The target is a HEPN domain-containing protein from the Terrabacteria group, and the sequence used may cover only one of its domains. The site is mostly helical, combining charged side chains with nonpolar ones, and takes in a short stretch of loop. The binder is a nanobody, numbered sequentially along its chain rather than by an antibody convention.

Target sequence: MALPPEEVVTTAVCFHCQQFVEKALKAFLVFHSADFPRTHNLEYLKELCARIDADFTSLDVEPLELYAVEIRYPGDYPIPMVEEAAECLKITEVIREFIEQKLGVSFESV

Starting nanobody: QVQLVESGGGLVQVGGSLRLSCVVSGSPVISSYLGWYRQAPGKRREMVADITSNGLSLYAGSVKGRFTISRDNAKKTSYLQMNNVKPEDTGVYYCRLLSPRAYWGQGTQVTVSS

Predicted complex (target, then binder):
């Protein structure tokens, strides 16, 4: 049985948030000419950024880690509630502004 | 060391008003959400209101039109004006700063009596 429409939307929101934060962390590393492996692990990318700028230790990427892969089967991952998806958006917006300020640029919206 | 100190909680009669305050110390509040969550006994903590440093506010549907959130970035303070309170508003109210990490206050009790 397919997921209810609300659950499809919340899943997509959280996945998109994870993808945006991953790209933003990689953009910071590229800006500083730092090398990094191909990975979706946000905590690892954050750690690499923190080696350049210790302020990154304050980032909380844990709520987004679960959404690093496409969900293929119901029950493989928790389905985010509307409130959880809203939190993912808030976390993502705060991280975006943090990184934009560090780089002096403006990212496009996700 | 980041600290969030709530004040203004207490007993209020149905239909009455109460104003909560939260003062943040030890952290900048720029590029943040600064908001209010509540928890009633036996229920999970829920968002009541949240506000960005640029003044964009968000409300739970159950409080829209009755509660107003505001912030003063210079004072590092958030305010929750609770009007026309209902018994369902009873609970512990927590201040939260998301910047970028989440920080929580110890909570302040609000009790709505009939």
């Amino acid at each position: 049985m397919a997921l209810p429409p609300e659950e499809v939307v919340t899943t997509a929101v959280c996945f998109h948030c994870q993808q945006f934060v991953e790209k933003a962390l990689k953009a910071f590393l590229v800006f500083h000419s730092a090398d990094f492996p191909r990975t979706h692990n946000l905590e690892y990318l954050k750690e690499l950024c923190a080696r350049i700028d210790a302020d990154f230790t304050s980032l909380d990427v844990e709520p987004l880690e679960l959404y690093a892969v496409e969900i293929r089967y119901p029950g493989d991952y928790p389905i985010p509630m509307v409130e959880e998806a809203a939190e993912c958006l808030k976390i993502t917006e705060v991280i975006r502004e943090f990184i934009e300020q560090k780089l002096g640029v403006s990212f496009e919206s996700v | 060391q980041v600290q969030l100190v709530e004040s203004g909680g207490g007993l209020v009669q149905v239909g009455g008003s109460l104003r909560l305050s939260c003062v943040v110390s030890g952290s900048p509040v720029i590029s943040s959400y600064l908001g209010w969550y509540r928890q009633a006994p036996g229920k999970r903590r829920e968002m009541v209101a949240d506000i960005t440093s640029n003044g964009l506010s968000l409300y739970a549907g159950s409080v829209k039109g009755r509660f107003t959130i505001s912030r003063d970035n210079a004072k590092k303070t958030s305010y929750l004006q609770m009007n026309n309170v209902k018994p369902e508003d009873t609970g512990v109210y927590y201040c939260r700063l998301l910047s970028p990490r989440a920080y929580w206050g110890q909570g302040t009790q609000v009790t709505v009596s009939s």

All structures and effects described here are computed predictions of the interface, and none is measured. In the starting model, Tyr33 of the binder's CDR1 rests against target Lys90 and Glu93 and hydrogen-bonds to the latter, while framework Tyr37 hydrogen-bonds to target Glu87. Asp50 in CDR2 forms a salt bridge with target Lys90, and Arg96 in CDR3 forms one with target Glu87, although each also lies near a like charge. Further along CDR3, Leu98 contacts target Lys90, Ile91 and Val94, and Pro100 contacts target Leu59, Val94 and Phe98. Each mutant is built on, and compared with, the best design so far, called the working design.

Following Y33N/L58Y, predicted binding is reduced. Asparagine is too short to reproduce the tyrosine's coverage of target Lys90 and Glu93, while the new CDR2 tyrosine replaces a leucine that only grazes Lys90. The mutant cannot be placed confidently on the target, so its contacts are unknown, and the lost ring is only a plausible cause.

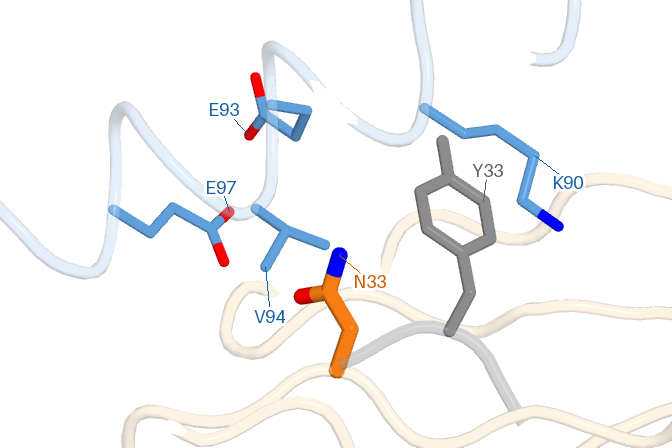
Y33N near target Lys90, Glu93, Val94 and Glu97, with the old side chain in gray, the new one in orange and target residues in blue. Dashes in these pictures mark polar contacts in a single prediction; some don't hold up in repeat predictions, and the text doesn't count them.

With D50Y/L58Y, predicted affinity falls. Both CDR2 positions face target Lys90, and a neutral tyrosine cannot replace the salt bridge made by Asp50. No reliable pose emerges, but the result suggests that escaping the nearby negative charge of target Glu87 does not make up for losing that pairing.

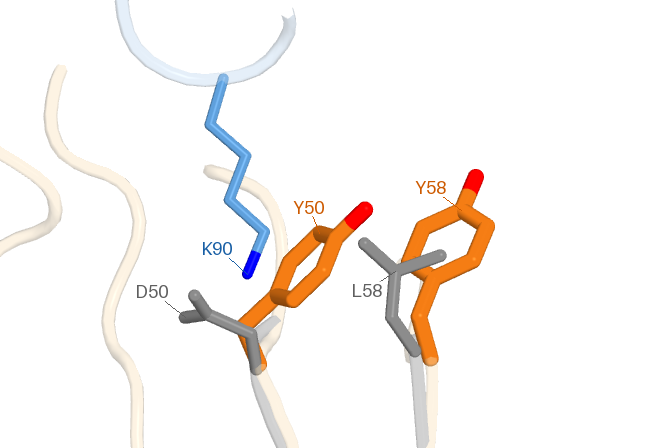
D50Y/L58Y beside target Lys90, overlaid on the working design's pose.

The verdict on L98Y/R101K is a predicted loss. Binder Leu98 fits against target Lys90, Ile91 and Val94, where a longer, hydroxyl-bearing ring may be hard to accommodate. The lysine preserves the charge of Arg101, which only brushes target Ser58 and Asp60. The first swap is therefore the likelier cause, though the mutant's placement is uncertain.

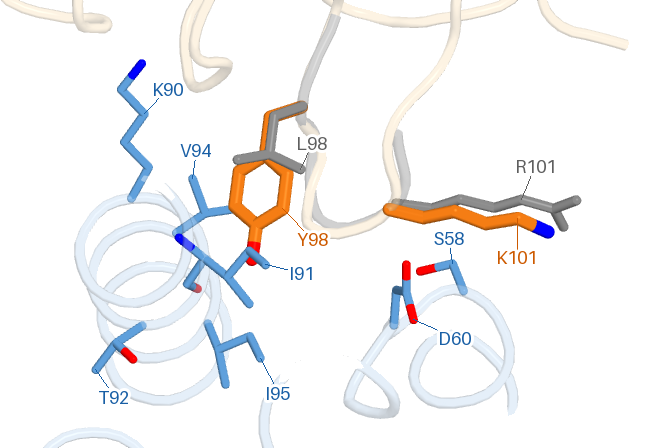
L98Y/R101K near target Ser58, Asp60, Lys90, Ile91 and Val94, overlaid on the working design's pose.

When Y33K/R96L is introduced, modelled binding worsens. Lysine at binder position 33 could in principle pair with target Glu93, but it also brings a positive charge toward target Lys90. Leucine, meanwhile, cannot keep the salt bridge from Arg96 to target Glu87. No dependable arrangement of the complex is found.

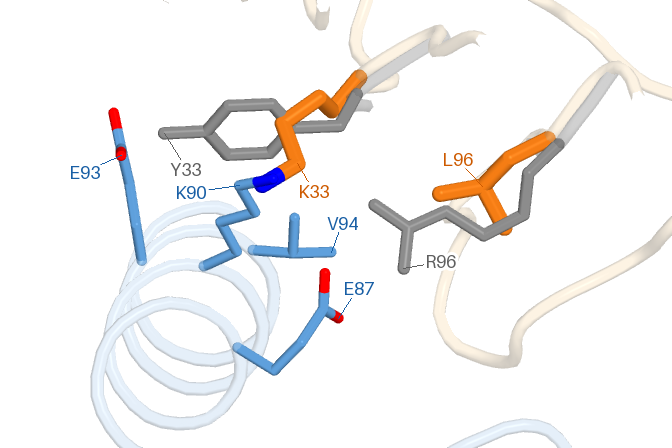
Y33K/R96L near target Glu87, Lys90, Glu93 and Val94, overlaid on the working design's pose.

Following Y33N/L98V, binding is predicted to weaken. Both swaps shrink binder side chains that lie against target Lys90. Valine stays nonpolar but may fall short of target Ile91 and Val94, so thinner packing is a reasonable explanation for a mutant that docks without confidence.

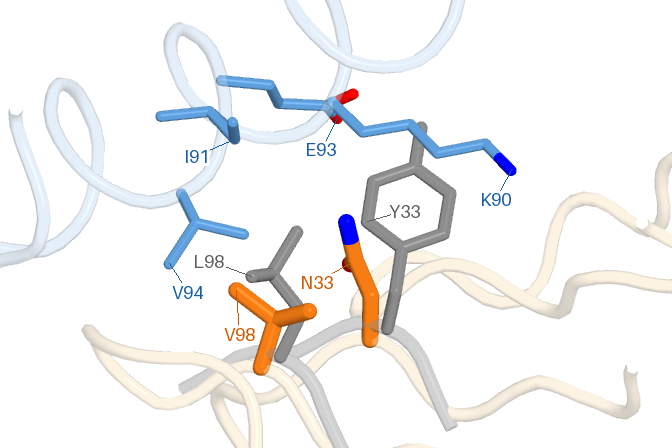
Y33N/L98V near target Lys90, Ile91, Glu93 and Val94, overlaid on the working design's pose.

Through Y33Q/R96G, expected affinity drops. Glutamine can hydrogen-bond but lacks the flat face that Tyr33 presents to target Lys90 and Glu93. Glycine removes the side chain that pairs with target Glu87 and may loosen the base of CDR3. The binding mode is unresolved, and either swap could be responsible.

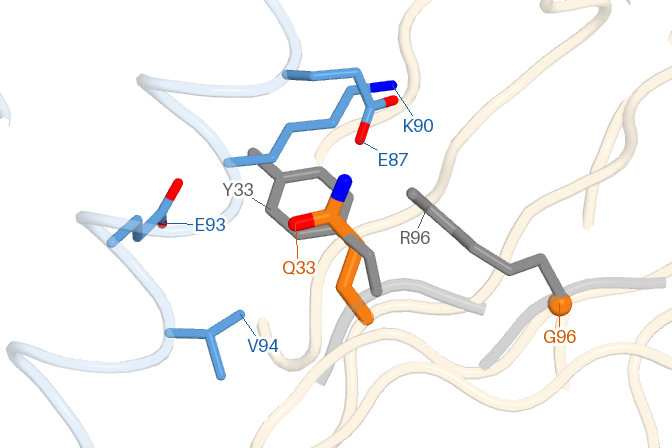
Y33Q/R96G near target Glu87, Lys90, Glu93 and Val94, overlaid on the working design's pose.

R96Y/P100K registers as a predicted loss. The bridge to target Glu87 is again given up, and a charged lysine replaces the proline lying on target Leu59, Val94 and Phe98. Such a nonpolar patch offers little compensation for stripping water from a charge, which may help explain why no convincing pose is obtained.

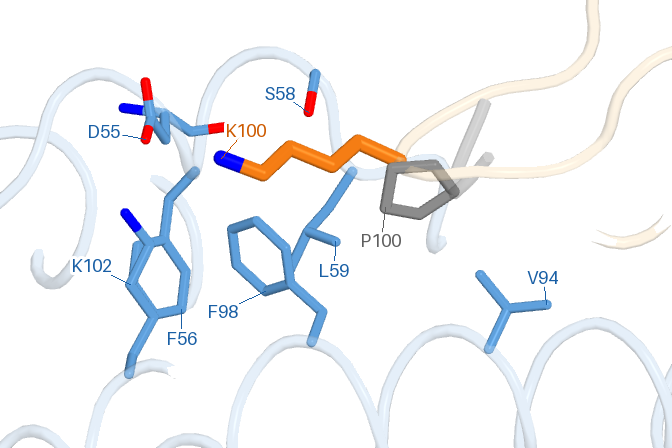
P100K near target Leu59, Val94 and Phe98, overlaid on the working design's pose.

For Y33H/P100W, the consequence is poorer predicted binding. Histidine offers a smaller, more polar ring to target Lys90 and Glu93. Tryptophan is hydrophobic enough for the patch around target Leu59 and Phe98, but may be too bulky for the space the proline occupies. Without a trustworthy pose, neither idea can be checked.

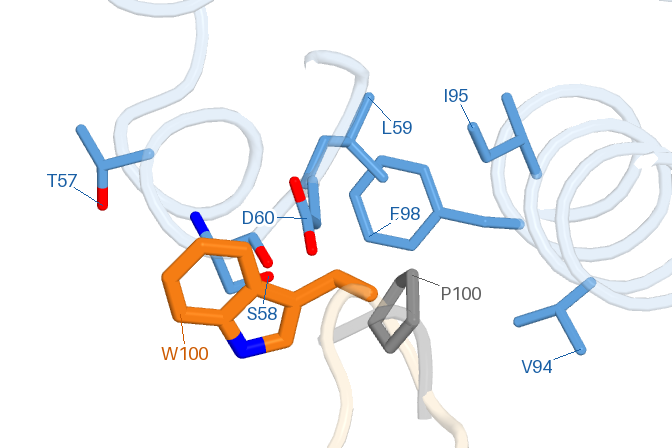
P100W near target Leu59, Asp60, Val94 and Phe98, overlaid on the working design's pose.

Following S31Q/D50P, computed binding is reduced. Ser31 in CDR1 has only glancing contact with target Val94, Glu97 and Gln101, so it has little to lose. Proline at binder position 50 removes the charge facing target Lys90 and could distort the backbone, making it the stronger suspect in this poorly determined complex.

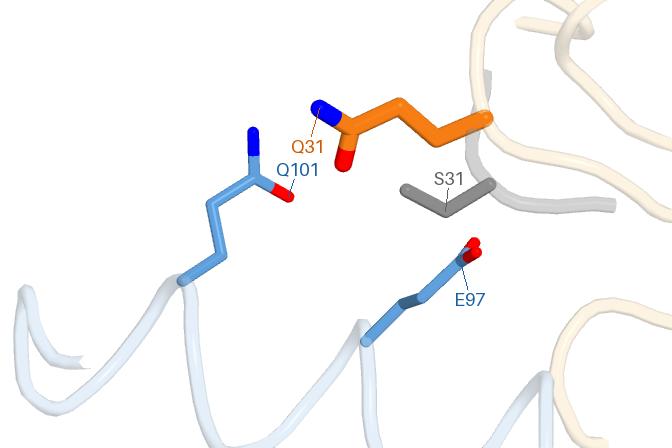
S31Q near target Glu97 and Gln101, overlaid on the working design's pose.

With S31L/P100L, predicted affinity rises sharply. Binder Leu31 makes no lasting contact with the target. Leu100 keeps the proline's packing on target Leu59 and Phe98, gives up Val94, and adds a backbone-to-backbone hydrogen bond with target Asp60. Unlike proline, leucine has a backbone NH and lets the loop adopt a wider range of shapes, either of which could enable that bond. The contacts point to position 100, although the swaps are not tested separately. Both are carried forward in the new working design.

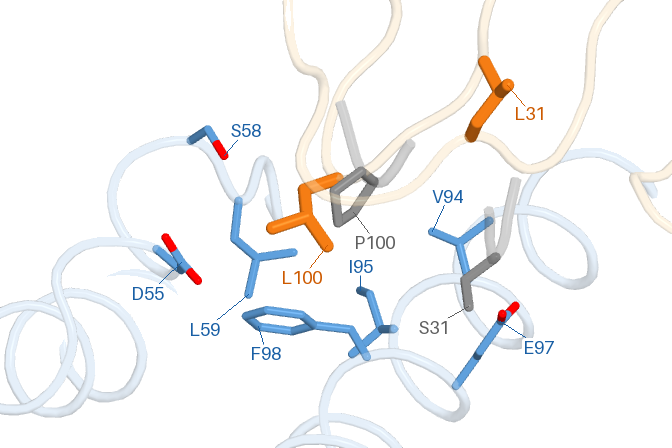
S31L/P100L near target Ser58, Leu59, Val94, Glu97 and Phe98.

The verdict on V29I/L100N is a large predicted loss. In the working design, Val29 of CDR1 sits against target Asp55 and Phe98, and isoleucine adds a little bulk there. Asparagine keeps a backbone NH at position 100 but presents a polar amide to target Leu59 and Phe98. The mutant has no secure pose, which suggests that a suitable backbone may be insufficient without a nonpolar side chain.

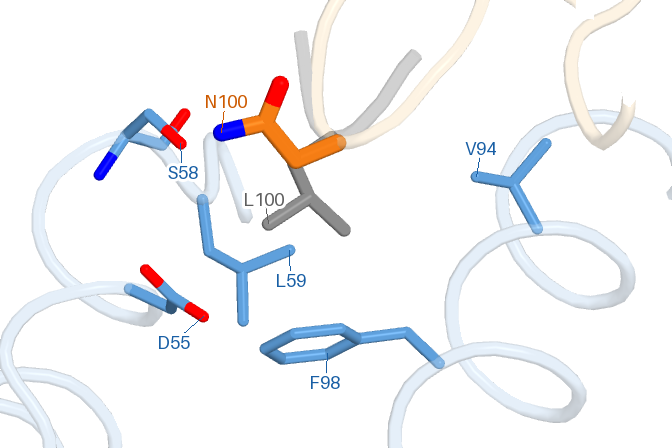
L100N near target Leu59, Val94 and Phe98, overlaid on the working design's pose.

When S32G/Y33A is introduced, modelled binding worsens greatly. Binder Tyr33 now covers target Val94 as well as Lys90 and Glu93, and alanine removes nearly all of that surface. Ser32 only skims target Val94 and Glu97, but glycine could make CDR1 more mobile. The resulting complex is too uncertain to distinguish these effects.

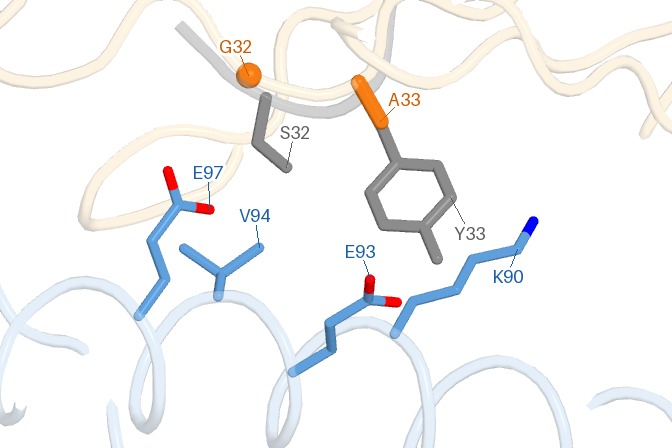
S32G/Y33A near target Lys90, Glu93, Val94 and Glu97, overlaid on the working design's pose.

Following D50Q/R101Y, predicted binding is strongly reduced, and no confident placement remains. Glutamine is polar but uncharged, so it cannot sustain the salt bridge to target Lys90. Tyrosine also removes the positive charge at binder position 101, at the margin near target Ser58 and Asp60. The outcome is consistent with Lys90 needing an acidic partner at position 50.

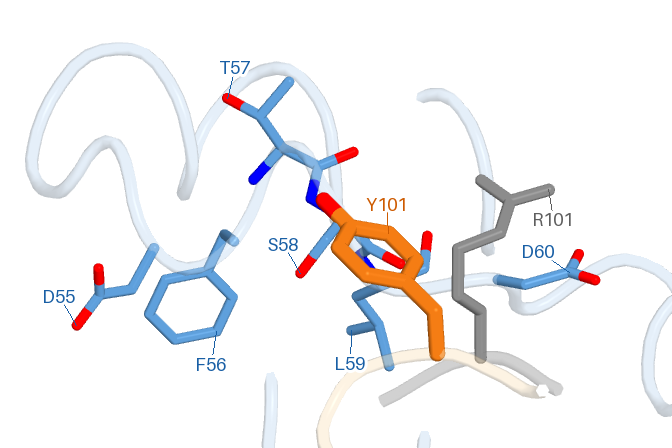
R101Y near target Ser58, Leu59 and Asp60, overlaid on the working design's pose.

Through Y33F/L100V, expected affinity falls steeply. Binder Phe33 retains the packing on target Lys90, Glu93 and Val94, but has no hydroxyl to bond with Glu93. Val100 still meets target Leu59 and Phe98, keeps the backbone bond to Asp60 and also reaches target Ser58. The missing hydroxyl or a less snug fit of valine may contribute, but such modest contact changes do not explain the size of the drop.

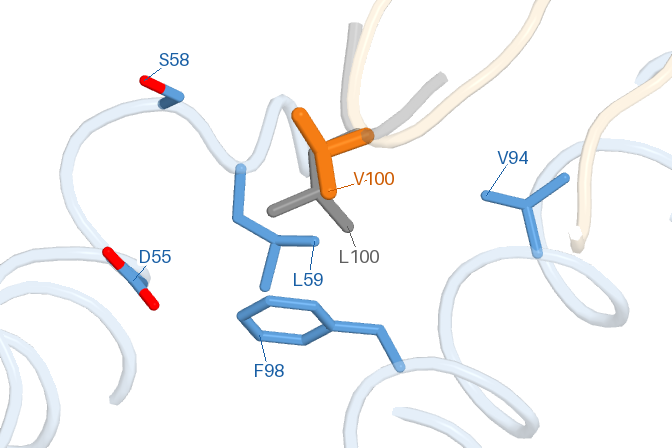
L100V near target Ser58, Leu59, Val94 and Phe98.

L58E/S99D registers as a predicted gain. Where binder Leu58 only grazed target Lys90, Glu58 forms a salt bridge, joining Asp50 around the same positive charge. Asp99 in CDR3, like the serine before it, scarcely meets target Val94. The new bridge is the likeliest source of the gain, though it is not isolated. Binder Tyr33 also loses its hydrogen bond to target Glu93, so that bond appears dispensable in this setting. Both swaps enter the working design.

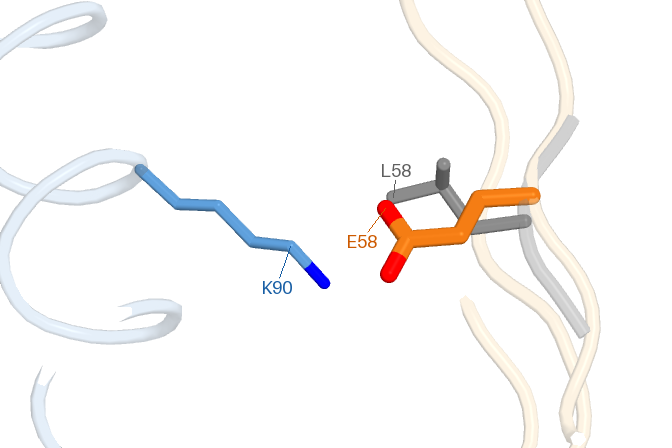
L58E beside target Lys90.

For I30Y/D99W, the consequence is much poorer predicted binding. Binder Trp99 gains packing on target Val94 and Phe98, while Leu100 picks up target Ser58 and Asp50 lies closer against Lys90. CDR1, however, loses much of its hold. Tyr30 fails to keep the contacts of Ile30 with target Glu97 and Phe98, Val29 leaves Asp55 and Phe98, and Ser32 leaves Val94. Either large ring might displace the loop, and the added packing apparently does not compensate.

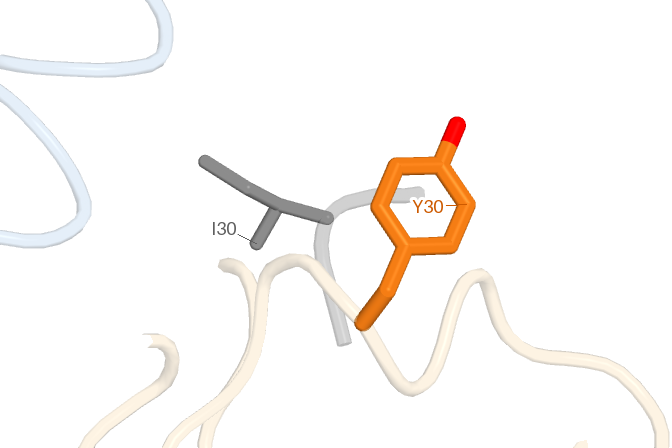
I30Y, with the previous binder overlaid on the mutant's pose and no target residue close enough to be drawn.

Following R96F/D99Q, computed binding is greatly reduced. Phenylalanine removes the repulsion between binder Arg96 and target Lys90, but also the salt bridge to target Glu87, while glutamine neutralizes a position with little direct contact. The pose is unreliable, yet the pattern suggests that the bridge is worth more than the repulsion costs.

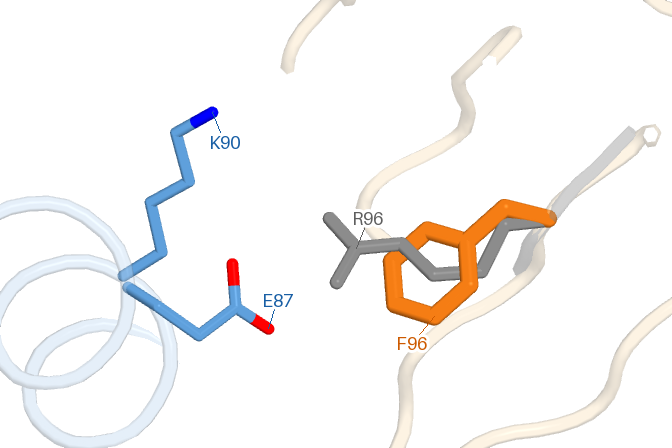
R96F near target Glu87 and Lys90, overlaid on the working design's pose.

With L98V/Y103H, predicted affinity falls sharply, and the binder has no well-defined position. Tyr103 in CDR3 makes only slight contact with target Ser58, whereas Leu98 lies centrally on target Lys90, Ile91 and Val94. Valine here again accompanies a loss, now with a different partner swap, supporting the inference that leucine's reach matters.

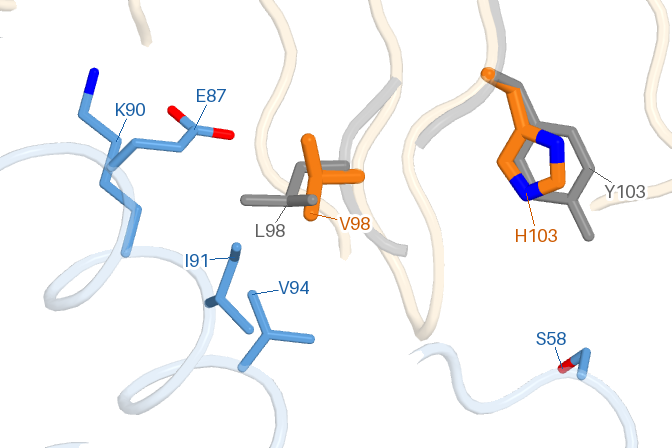
L98V/Y103H near target Ser58, Lys90, Ile91 and Val94, overlaid on the working design's pose.

The verdict on V29W/R96N is a large predicted loss. Tryptophan may crowd target Asp55 and Phe98, which the compact Val29 fits against, and asparagine has neither the length nor the charge of Arg96 for pairing with target Glu87. With no credible pose, the two contributions cannot be separated.

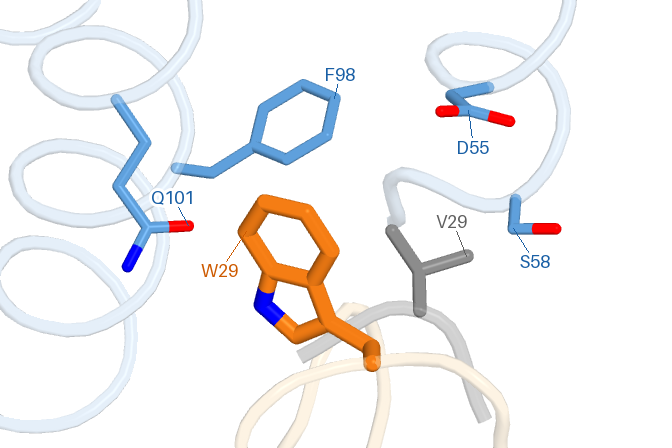
V29W near target Asp55, Ser58, Phe98 and Gln101.

The best design overall therefore carries S31L/L58E/S99D/P100L. It is predicted to bind far better than the starting nanobody, and its interface is modelled with confidence.

Final nanobody: QVQLVESGGGLVQVGGSLRLSCVVSGSPVILSYLGWYRQAPGKRREMVADITSNGLSEYAGSVKGRFTISRDNAKKTSYLQMNNVKPEDTGVYYCRLLDLRAYWGQGTQVTVSS

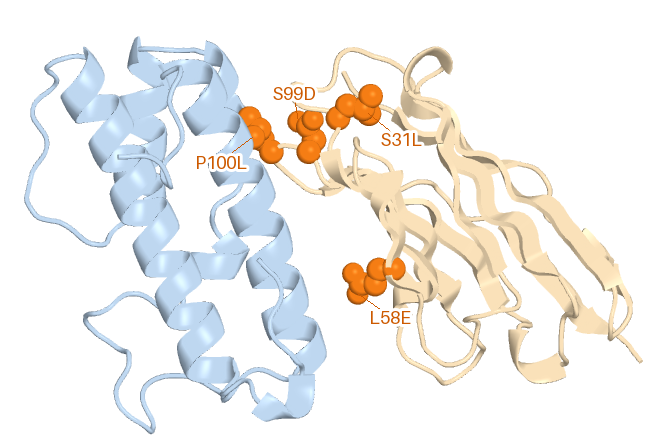
The final complex, with the target in pale blue, the binder in pale orange and side chains that differ from the start as orange spheres.

The predictions favor a binder that matches this target's charges while covering the nonpolar surface beside them. Target Lys90 is best served by acidic residues at binder positions 50 and 58, and target Glu87 by arginine at 96. Binder Tyr33 supplies a broad ring against target Lys90 and Val94, and Leu98 a medium-sized aliphatic side chain against Lys90, Ile91 and Val94. At position 100, the favored residue is leucine, which covers target Leu59 and Phe98 while its backbone bonds to Asp60. In CDR1, the compact Val29 and Ile30 flank target Phe98, and the small Ser32 meets target Val94.

The same predictions disfavor neutralizing binder positions 50 or 96, replacing Tyr33, shortening Leu98 or Leu100, and placing polar or charged side chains at 100. Large aromatic rings at 29, 30 or 98 to 100 also accompany losses, even where they add contacts. Because every mutant combines two swaps, these preferences for individual positions remain inferences, best supported where the same pattern recurs with different partners.